Designing a nanobody against ClpS

The target is the ATP-dependent Clp protease adapter protein ClpS from Actinomycetota.

Target sequence: MWVMVVTLAPIEPKVRPNTTWQHESAPVDITAARWVTIVWDDPVNLMAYVTYVFQKLFGYSEPHATKLMLQVHNEGKAVVSMGSRESMEVDVSKLHAAGLWATMQQDR

Starting nanobody, numbered sequentially rather than by an antibody scheme: QLQLVESGGGLVQAGGSLRLSCTASGSTPSMGWFRQGPGKEREFVAYINGRTGSTYYADSVKGRFTISRDNAKNTLYLQMNSLKSEDTAVYYCAAKTYSPIGEFVWGKGTRVTVSS

Co-folded model of the target and the binder:
């Protein structure tokens, strides 16, 4: 069992230094491509409803959920979660059940 | 009560093309296609926003599939080109209702089999 404690800064894909362990837990994620869930704009979902869905499903604060909702509304789409392929499949399924158009893709 | 009827499925050789149709019994704000392959969960294929006309595709079909809609006929199309064996699935039409939560309504599905 390992715990990934990775703060993802904007990263160029360069050769990284060897993993340095301050804690037992922090292996470098060498092989996993991160997956993202994208919500797309939709003609009928009310802005307040979309904000509510993001808070309910993802536990986001109201300001953060509102920012994502505004991105969907104004820019046509937003990345609303990220993680493993399996987690994003679950997130997409939950969003579909809530009546939102959602897709997933690898973040590369 | 909104009803969706798919058609156009069938057996096709790899590299071939097929066009699916989905006729809705009334106007809908947005429509899309999903599919379920053997032993797989249902996955998104393509979506068209009825207000803006914007289209969105799963990465696995981008560049090969084209979604379009004939609003006068309430009919959604999926043009599938360069078909692969992994495209074998039951294809479902989906549409949203006019409601604040936009619930999905699903068609019965049409089977596409891609043989090599």
């Amino acid at each position: 069992m390992w715990v990934m404690v990775v703060t993802l800064a904007p990263i160029e894909p360069k050769v990284r230094p060897n993993t340095t362990w301050q804690h037992e837990s922090a292996p470098v994620d060498i092989t996993a491509a991160r997956w993202v869930t994208i919500v797309w704009d939709d003609p009928v979902n009310l802005m307040a409803y979309v904000t509510y869905v993001f808070q309910k499903l993802f536990g986001y604060s109201e300001p953060h959920a509102t920012k994502l909702m505004l991105q969907v509304h104004n820019e046509g789409k937003a990345v609303v979660s990220m993680g493993s392929r399996e987690s994003m499949e679950v997130d997409v399924s939950k969003l579909h059940a809530a009546g939102l158009w959602a897709t997933m893709q690898q973040d590369r | 009560q909104l009803q969706l009827v798919e058609s156009g499925g069938g057996l096709v050789q790899a590299g071939g093309s097929l066009r699916l149709s989905c006729t809705a019994s009334g106007s809908t704000p947005s429509m899309g296609w999903f599919r379920q392959g053997p032993g797989k969960e249902r996955e998104f294929v393509a979506y068209i926003n009825g207000r803006t006309g914007s289209t969105y595709y799963a990465d696995s079909v981008k560049g090969r599939f084209t979604i379009s809609r004939d609003n006068a006929k309430n009919t959604l199309y999926l043009q599938m080109n360069s078909l692969k064996s992994e495209d074998t699935a039951v294809y479902y039409c989906a549409a949203k209702t006019y409601s604040p939560i936009g619930e999905f309504v699903w068609g019965k599905g049409t089977r596409v089999t891609v043989s090599s």

All structures and binding effects described here are computed predictions, not experimental results.

Round 1. The nanobody's Lys96 forms a salt bridge with target Asp42, hydrogen-bonds to target Asn45 and the Gly99 backbone, and rests against target Trp101. Its Pro100 touches target Leu46. What happens with alanine in place of both Lys96 and Pro100?

Prediction: The modelled interaction gets much weaker, with no reliable bound arrangement, so the starting design is kept. Losing lysine's charge and hydrogen bonds is a plausible cause, although the two mutations are not tested separately.

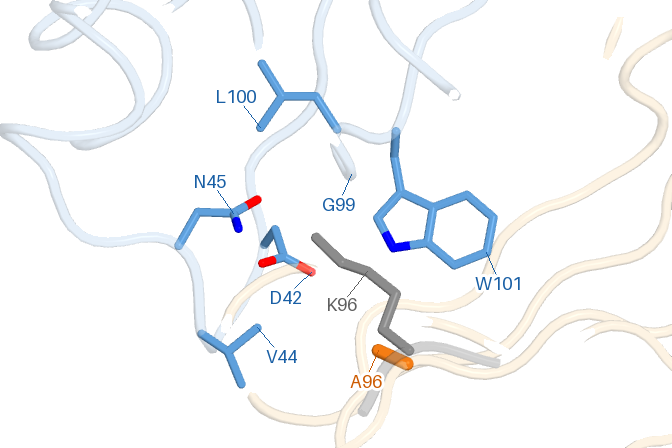
Alanine (orange) in place of nanobody Lys96 (gray), overlaid on the earlier pose, with target Asp42, Asn45, Gly99 and Trp101 in blue. Only one of the repeated predictions is pictured each time, with dashes for its possible hydrogen bonds; the description keeps to bonds found in a majority of the models.

Round 2. Nanobody Tyr47 hydrogen-bonds to the backbone of target Asp41 and lies against target Trp101, while nanobody Tyr98 contacts target Val44. What follows from lysine in place of Tyr47 and tryptophan in place of Tyr98?

Prediction: Predicted affinity decreases sharply, and neither mutation is kept. The nanobody cannot be placed with confidence. A flexible, charged lysine may be a poor substitute for a ring beside target Trp101, and the bulkier residue at position 98 may also contribute.

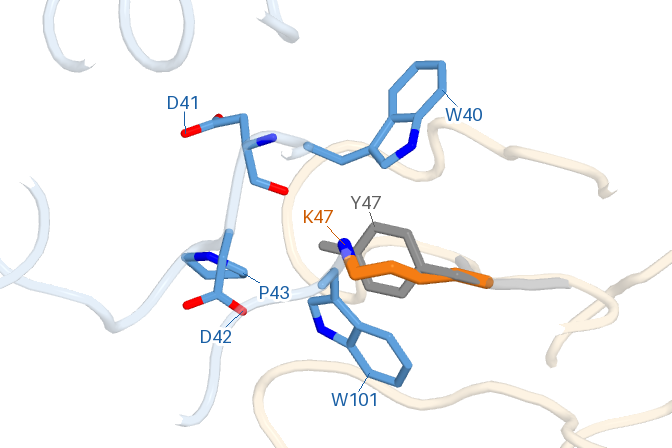
Lysine in place of Tyr47, overlaid on the earlier pose, near target Asp41 and Trp101.

Round 3. Nanobody Ile101 touches target Tyr49, and its backbone hydrogen-bonds to target Asn45. How does valine in place of Ile101 fare?

Prediction: Predicted affinity is essentially unchanged, and isoleucine stays. Valine still meets target Tyr49 but lacks the hydrogen bond, suggesting that a smaller hydrophobic residue suffices and that this bond adds little.

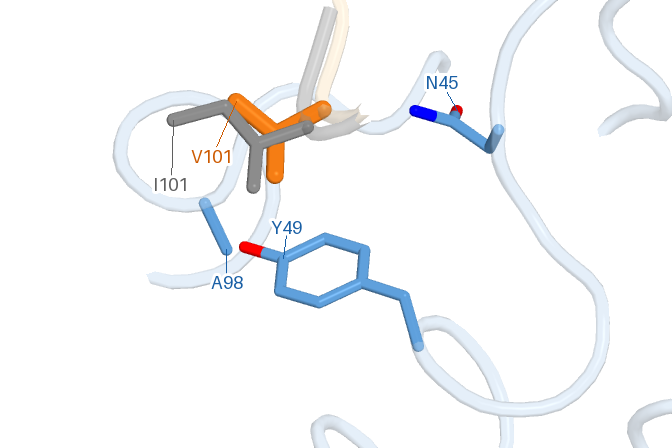
Valine in place of Ile101, with target Asn45, Tyr49 and Ala98.

Round 4. Nanobody Asn49 hydrogen-bonds to the backbone of target Asp41 and sits against target Pro43. What does valine in place of Asn49 do?

Prediction: This mutation is expected to hurt badly and is dropped. No convincing complex emerges. Valine's side chain cannot form hydrogen bonds, so it probably leaves the target backbone without a useful partner.

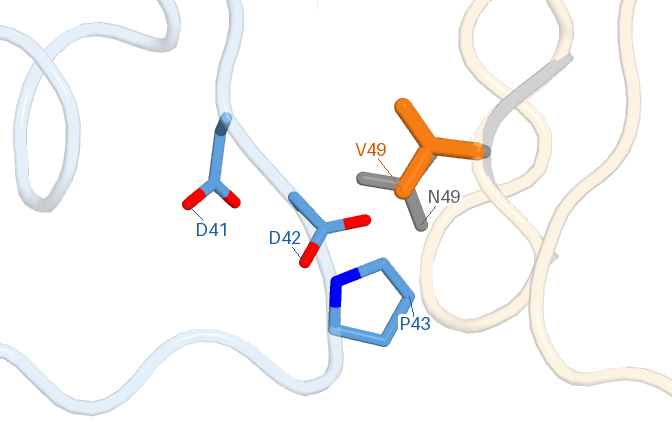
Valine in place of Asn49, overlaid on the earlier pose, beside target Asp41, Asp42 and Pro43.

Round 5. Nanobody Tyr47 still engages the target's Asp41 backbone and Trp101, and nanobody Tyr98 the target's Val44. What about phenylalanine in place of Tyr47 together with proline in place of Tyr98?

Prediction: The modelled interaction gets much stronger, and this becomes the best design so far. Phe47 gives up the hydrogen bond but stays against target Trp101, and Pro98 still meets target Val44. Nanobody Ser30 shifts its packing from target Trp101 to Pro43 and Val44. Target Trp101 gains contact with nanobody Phe44 and loses it with Lys96, while nanobody Pro100 leaves target Leu46. Proline may stiffen its loop in a useful shape, but neither mutation can be credited alone.

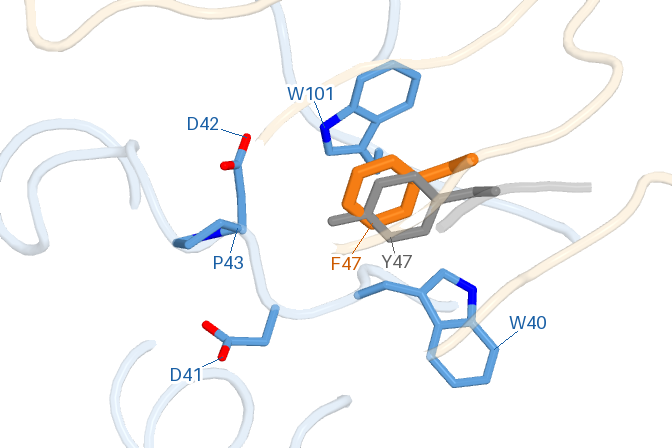
Phenylalanine in place of Tyr47, with target Trp40, Asp41 and Trp101.

Round 6. In the best design so far, nanobody Arg51 leans on target Pro43. What is the effect of phenylalanine in place of Arg51?

Prediction: Predicted affinity decreases greatly, so arginine remains. Phenylalanine touches the same proline, and the contacts do not explain the loss. Arginine's positive charge may suit this acidic loop, where it pairs with target Asp41 in the starting design.

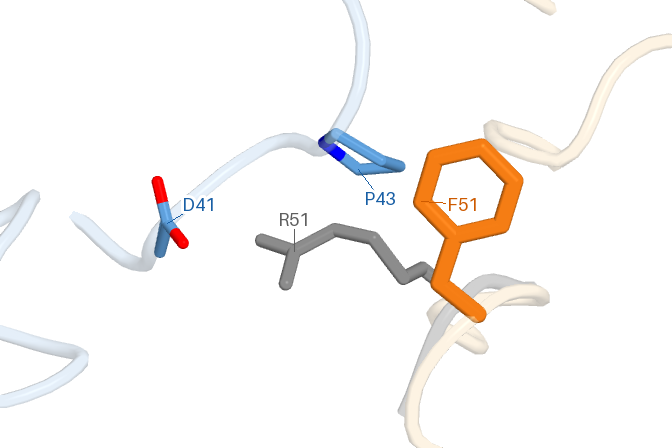
Phenylalanine in place of Arg51, beside target Asp41 and Pro43.

Round 7. Nanobody Pro98 rests on target Val44. How does the design respond to tryptophan in place of Pro98?

Prediction: The modelled interaction gets far weaker, and proline is retained. Tryptophan still reaches target Val44, but nanobody Ser30 loses that contact. Nanobody Ser30 and Lys96 settle back against target Trp101, and nanobody Phe47 meets target Trp40. This partial reversal of round 5 suggests that proline matters for loop shape more than for direct contact.

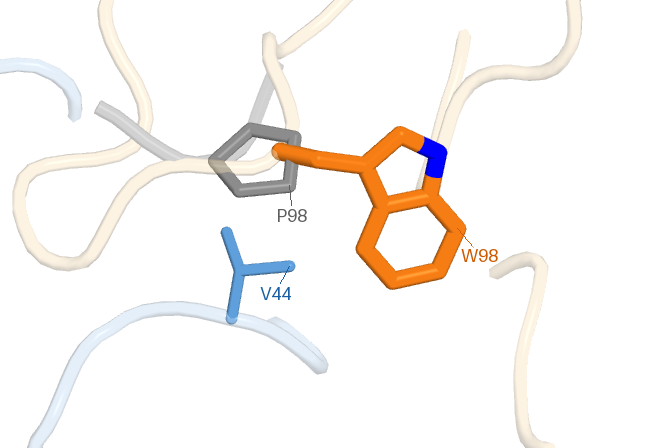
Tryptophan in place of Pro98 near target Val44, with the earlier nanobody overlaid on the new pose.

Round 8. Nanobody Ser30 hydrogen-bonds to target Asp42 and Trp101 and touches target Pro43 and Val44. Nanobody Gly102 only grazes the target around Asn45 and Tyr49. What comes of asparagine in place of Ser30 and phenylalanine in place of Gly102?

Prediction: Little change in affinity is expected, and neither mutation is adopted. Asn30 hydrogen-bonds to target Asp42 and the Asp41 backbone and lies against target Trp101. Phe102 meets target Tyr49, adding a backbone hydrogen bond. The nanobody shifts, gaining contacts with target Trp40, Asp42 and Leu46, while its Asn49 and Arg51 stop packing against target Pro43 and its Phe44 leaves target Trp101. The gains and losses may cancel.

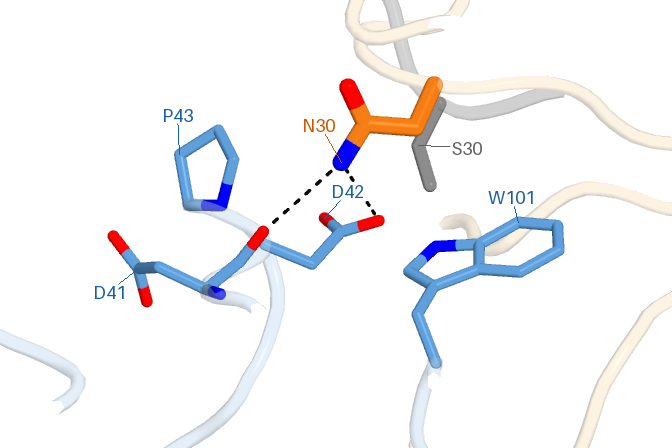
Asparagine in place of Ser30 near target Asp41, Asp42 and Trp101, with the earlier nanobody overlaid on the new pose.

Round 9. Nanobody Asn49 holds its hydrogen bond to the target's Asp41 backbone and its contact with Pro43. What happens with methionine in place of Asn49?

Prediction: A large decrease in predicted affinity follows, so asparagine stays. Methionine touches target Asp41 and Pro43 without the hydrogen bond, and the packing of nanobody Ser30, Phe44 and Phe47 rearranges. Together with round 4, this suggests that hydrophobic contact cannot replace the bond to the backbone.

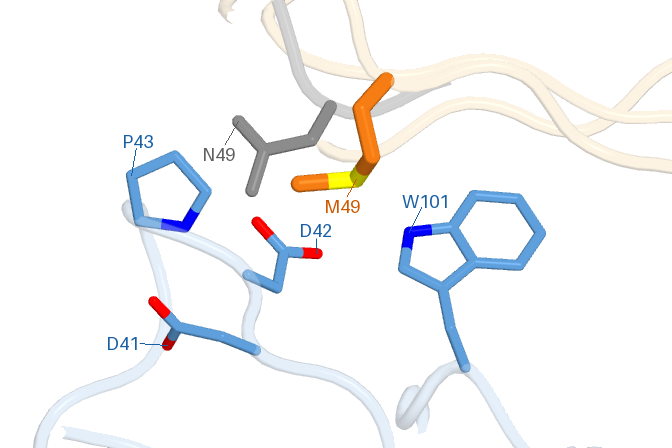
Methionine in place of Asn49, with target Asp41, Asp42, Pro43 and Trp101.

Round 10. Nanobody Thr97 makes only glancing contact with target Val44. What does isoleucine in place of Thr97 do?

Prediction: Predicted affinity increases, and the mutation joins the best design so far. Isoleucine also just brushes target Val44, but nanobody Ile101 gains a backbone hydrogen bond to target Tyr49. The benefit is probably indirect, perhaps through better positioning of the nanobody loop.

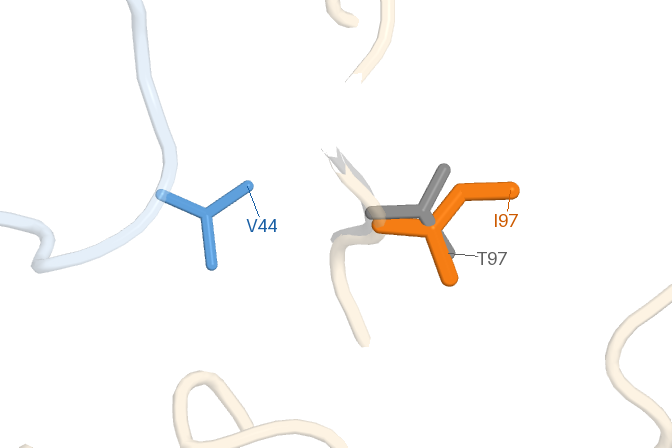
Isoleucine in place of Thr97, near target Val44.

Round 11. Nanobody Phe104 nestles among target His96, Gly99, Leu100 and Trp101. How does histidine in place of Phe104 fare?

Prediction: Histidine is expected to hurt severely and is not kept. The variant has no dependable docked position. A smaller, more polar ring probably matches this largely nonpolar patch poorly.

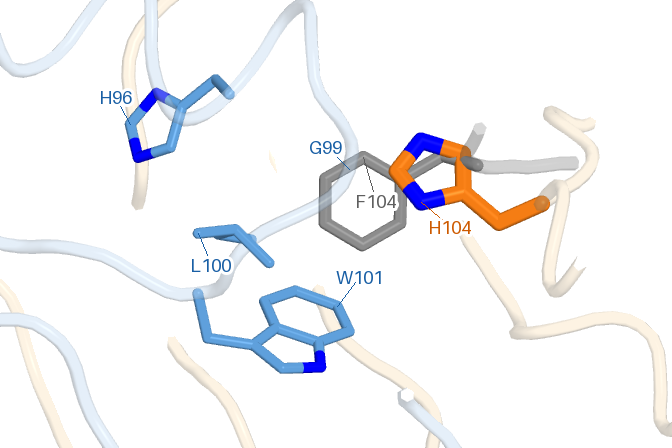
Histidine in place of Phe104, with target His96, Gly99, Leu100 and Trp101.

Round 12. Nanobody Arg51 now both touches target Pro43 and hydrogen-bonds to its backbone. What follows from histidine in place of Arg51?

Prediction: The modelled interaction gets weaker, and arginine stays. Histidine keeps the contact without the hydrogen bond, and nanobody Asn49 also loses its bond to the target's Asp41 backbone. Arginine's reach and polar tip may support both interactions.

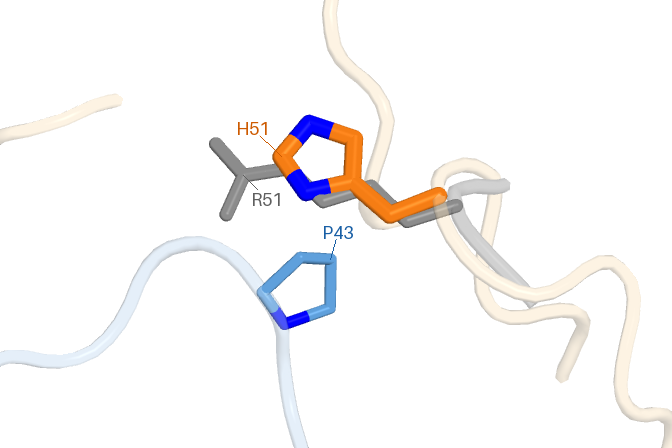
Histidine in place of Arg51, beside target Pro43.

Round 13. Nanobody Arg51 engages target Pro43 as before, while nanobody Ala94 scarcely reaches target Trp101. What about tyrosine in place of Arg51 with isoleucine in place of Ala94?

Prediction: Predicted affinity decreases steeply, and both mutations are discarded. No trustworthy complex is available to inspect. The result fits the other rings tried at position 51, though crowding by isoleucine could also play a part.

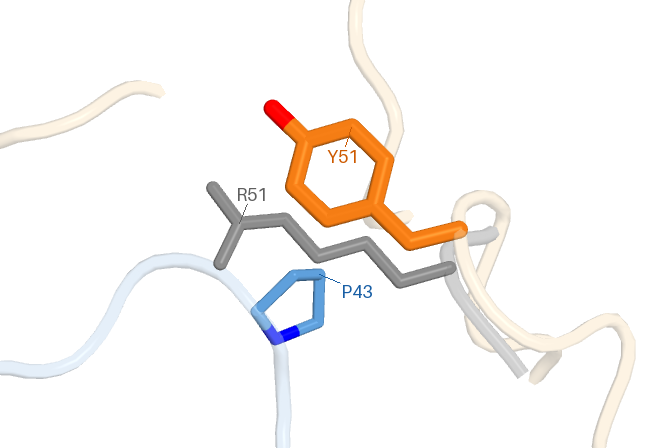
Tyrosine in place of Arg51, beside target Pro43.

Round 14. Nanobody Gly50 skims target Pro43, and nanobody Phe104 covers target His96, Gly99, Leu100 and Trp101. What results from serine in place of Gly50 and tyrosine in place of Phe104?

Prediction: The pair is expected to hurt greatly and is set aside. The nanobody's placement becomes uncertain. Tyrosine's hydroxyl may be hard to bury, or position 50 may need glycine's backbone freedom, and this round cannot tell which.

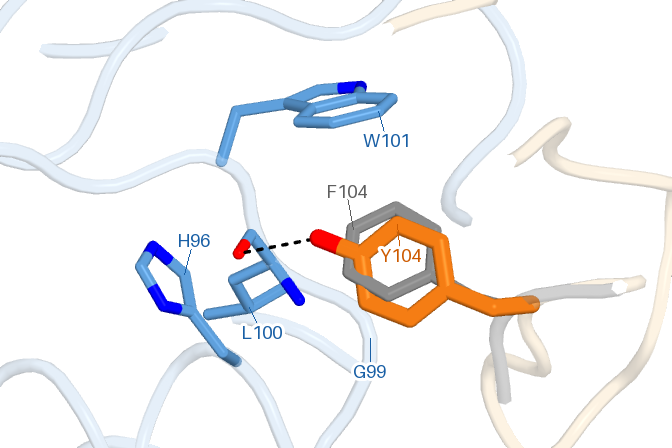
Tyrosine in place of Phe104, with target His96, Gly99, Leu100 and Trp101.

Round 15. Nanobody Gly50 lies at the edge of target Pro43, and nanobody Tyr56 rests against target Trp40. What happens with aspartate in place of Gly50 and arginine in place of Tyr56?

Prediction: The modelled interaction gets much weaker, so neither is carried forward. Asp50 finds no consistent partner, Arg56 still touches target Trp40, and nanobody Ser30 loses target Val44. A negative charge near the acidic target loop, the loss of glycine or the loss of an aromatic ring could each be responsible.

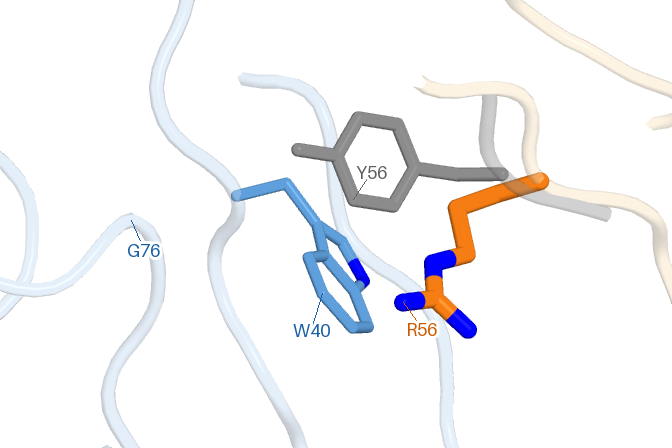
Arginine in place of Tyr56, with target Trp40 and Gly76.

Round 16. The ring of nanobody Phe104 still spans target His96, Gly99, Leu100 and Trp101. What is the effect of valine in place of Phe104?

Prediction: Predicted affinity decreases markedly, and phenylalanine remains. No well-defined binding position is found. Since valine is nonpolar but small, the patch seems to need a broad ring as well as hydrophobic character.

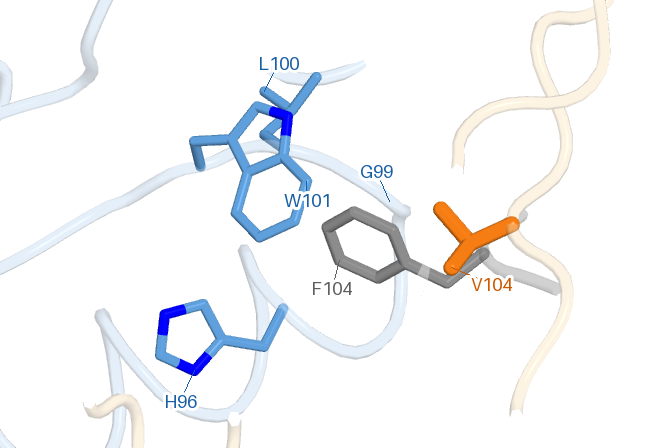
Valine in place of Phe104, with target His96, Gly99, Leu100 and Trp101.

Round 17. Nanobody Pro29 sits against target Pro43 and Val44. How does isoleucine in place of Pro29 fare?

Prediction: This is expected to hurt considerably, so proline stays. Isoleucine touches only target Val44, and nanobody Ser30 also loses target Pro43. Proline's rigid ring probably holds this stretch against the target loop.

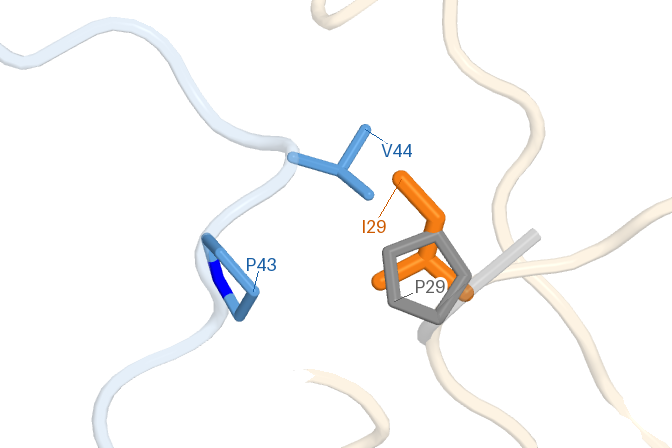
Isoleucine in place of Pro29, beside target Pro43 and Val44.

Round 18. Nanobody Tyr56 lies against target Trp40. What does phenylalanine in place of Tyr56 do?

Prediction: The modelled interaction stays about as strong, and tyrosine is kept. Phenylalanine preserves the contact with target Trp40, suggesting that the hydroxyl contributes little.

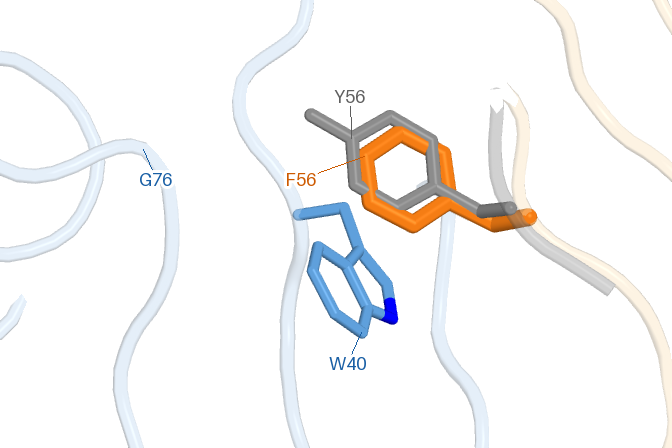
Phenylalanine in place of Tyr56, with target Trp40 and Gly76.

The best design overall carries phenylalanine in place of Tyr47, isoleucine in place of Thr97 and proline in place of Tyr98. Its predicted affinity is much higher than that of the starting nanobody, and its interface is modelled with moderate confidence.

Final sequence: QLQLVESGGGLVQAGGSLRLSCTASGSTPSMGWFRQGPGKEREFVAFINGRTGSTYYADSVKGRFTISRDNAKNTLYLQMNSLKSEDTAVYYCAAKIPSPIGEFVWGKGTRVTVSS

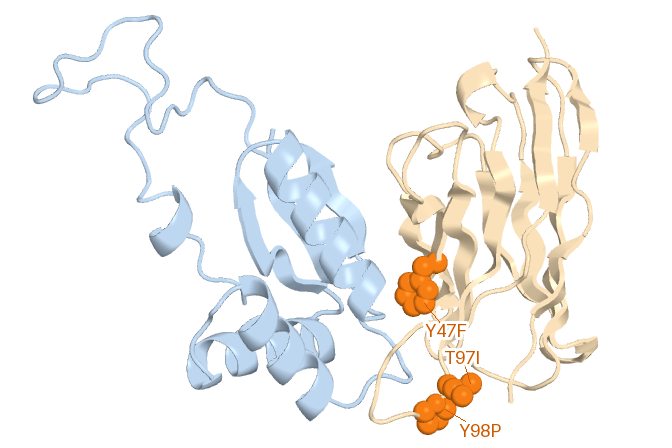
The whole final complex, with ClpS in pale blue, the nanobody in pale orange and the side chains that differ from the start as orange spheres.

Along the target loop from Asp41 to Asn45, the predictions favor hydrogen-bonding side chains supported by rigid loops. The nanobody's Asn49 and Arg51 bond to the target backbone, its Ser30 to target Asp42, and its Lys96 to target Asn45, though the lysine's contribution is never isolated. Proline suits nanobody positions 29 and 98, both against target Val44, and isoleucine at 97 appears to help indirectly.

Around target His96 and Trp101, the predictions favor nonpolar aromatic rings, most clearly nanobody Phe104, accompanied by Phe47 and the untested Phe34 and Phe44. There is some freedom elsewhere: nanobody position 56 accepts tyrosine or phenylalanine against target Trp40, and position 101 accepts isoleucine or valine in the starting design.

On the nanobody, the predictions argue against hydrophobic replacements for Asn49, rings in place of Arg51, smaller or more polar residues in place of Phe104, and bulky substitutes for Pro29 or Pro98. They also lean toward keeping Gly50, although it is only changed alongside other mutations.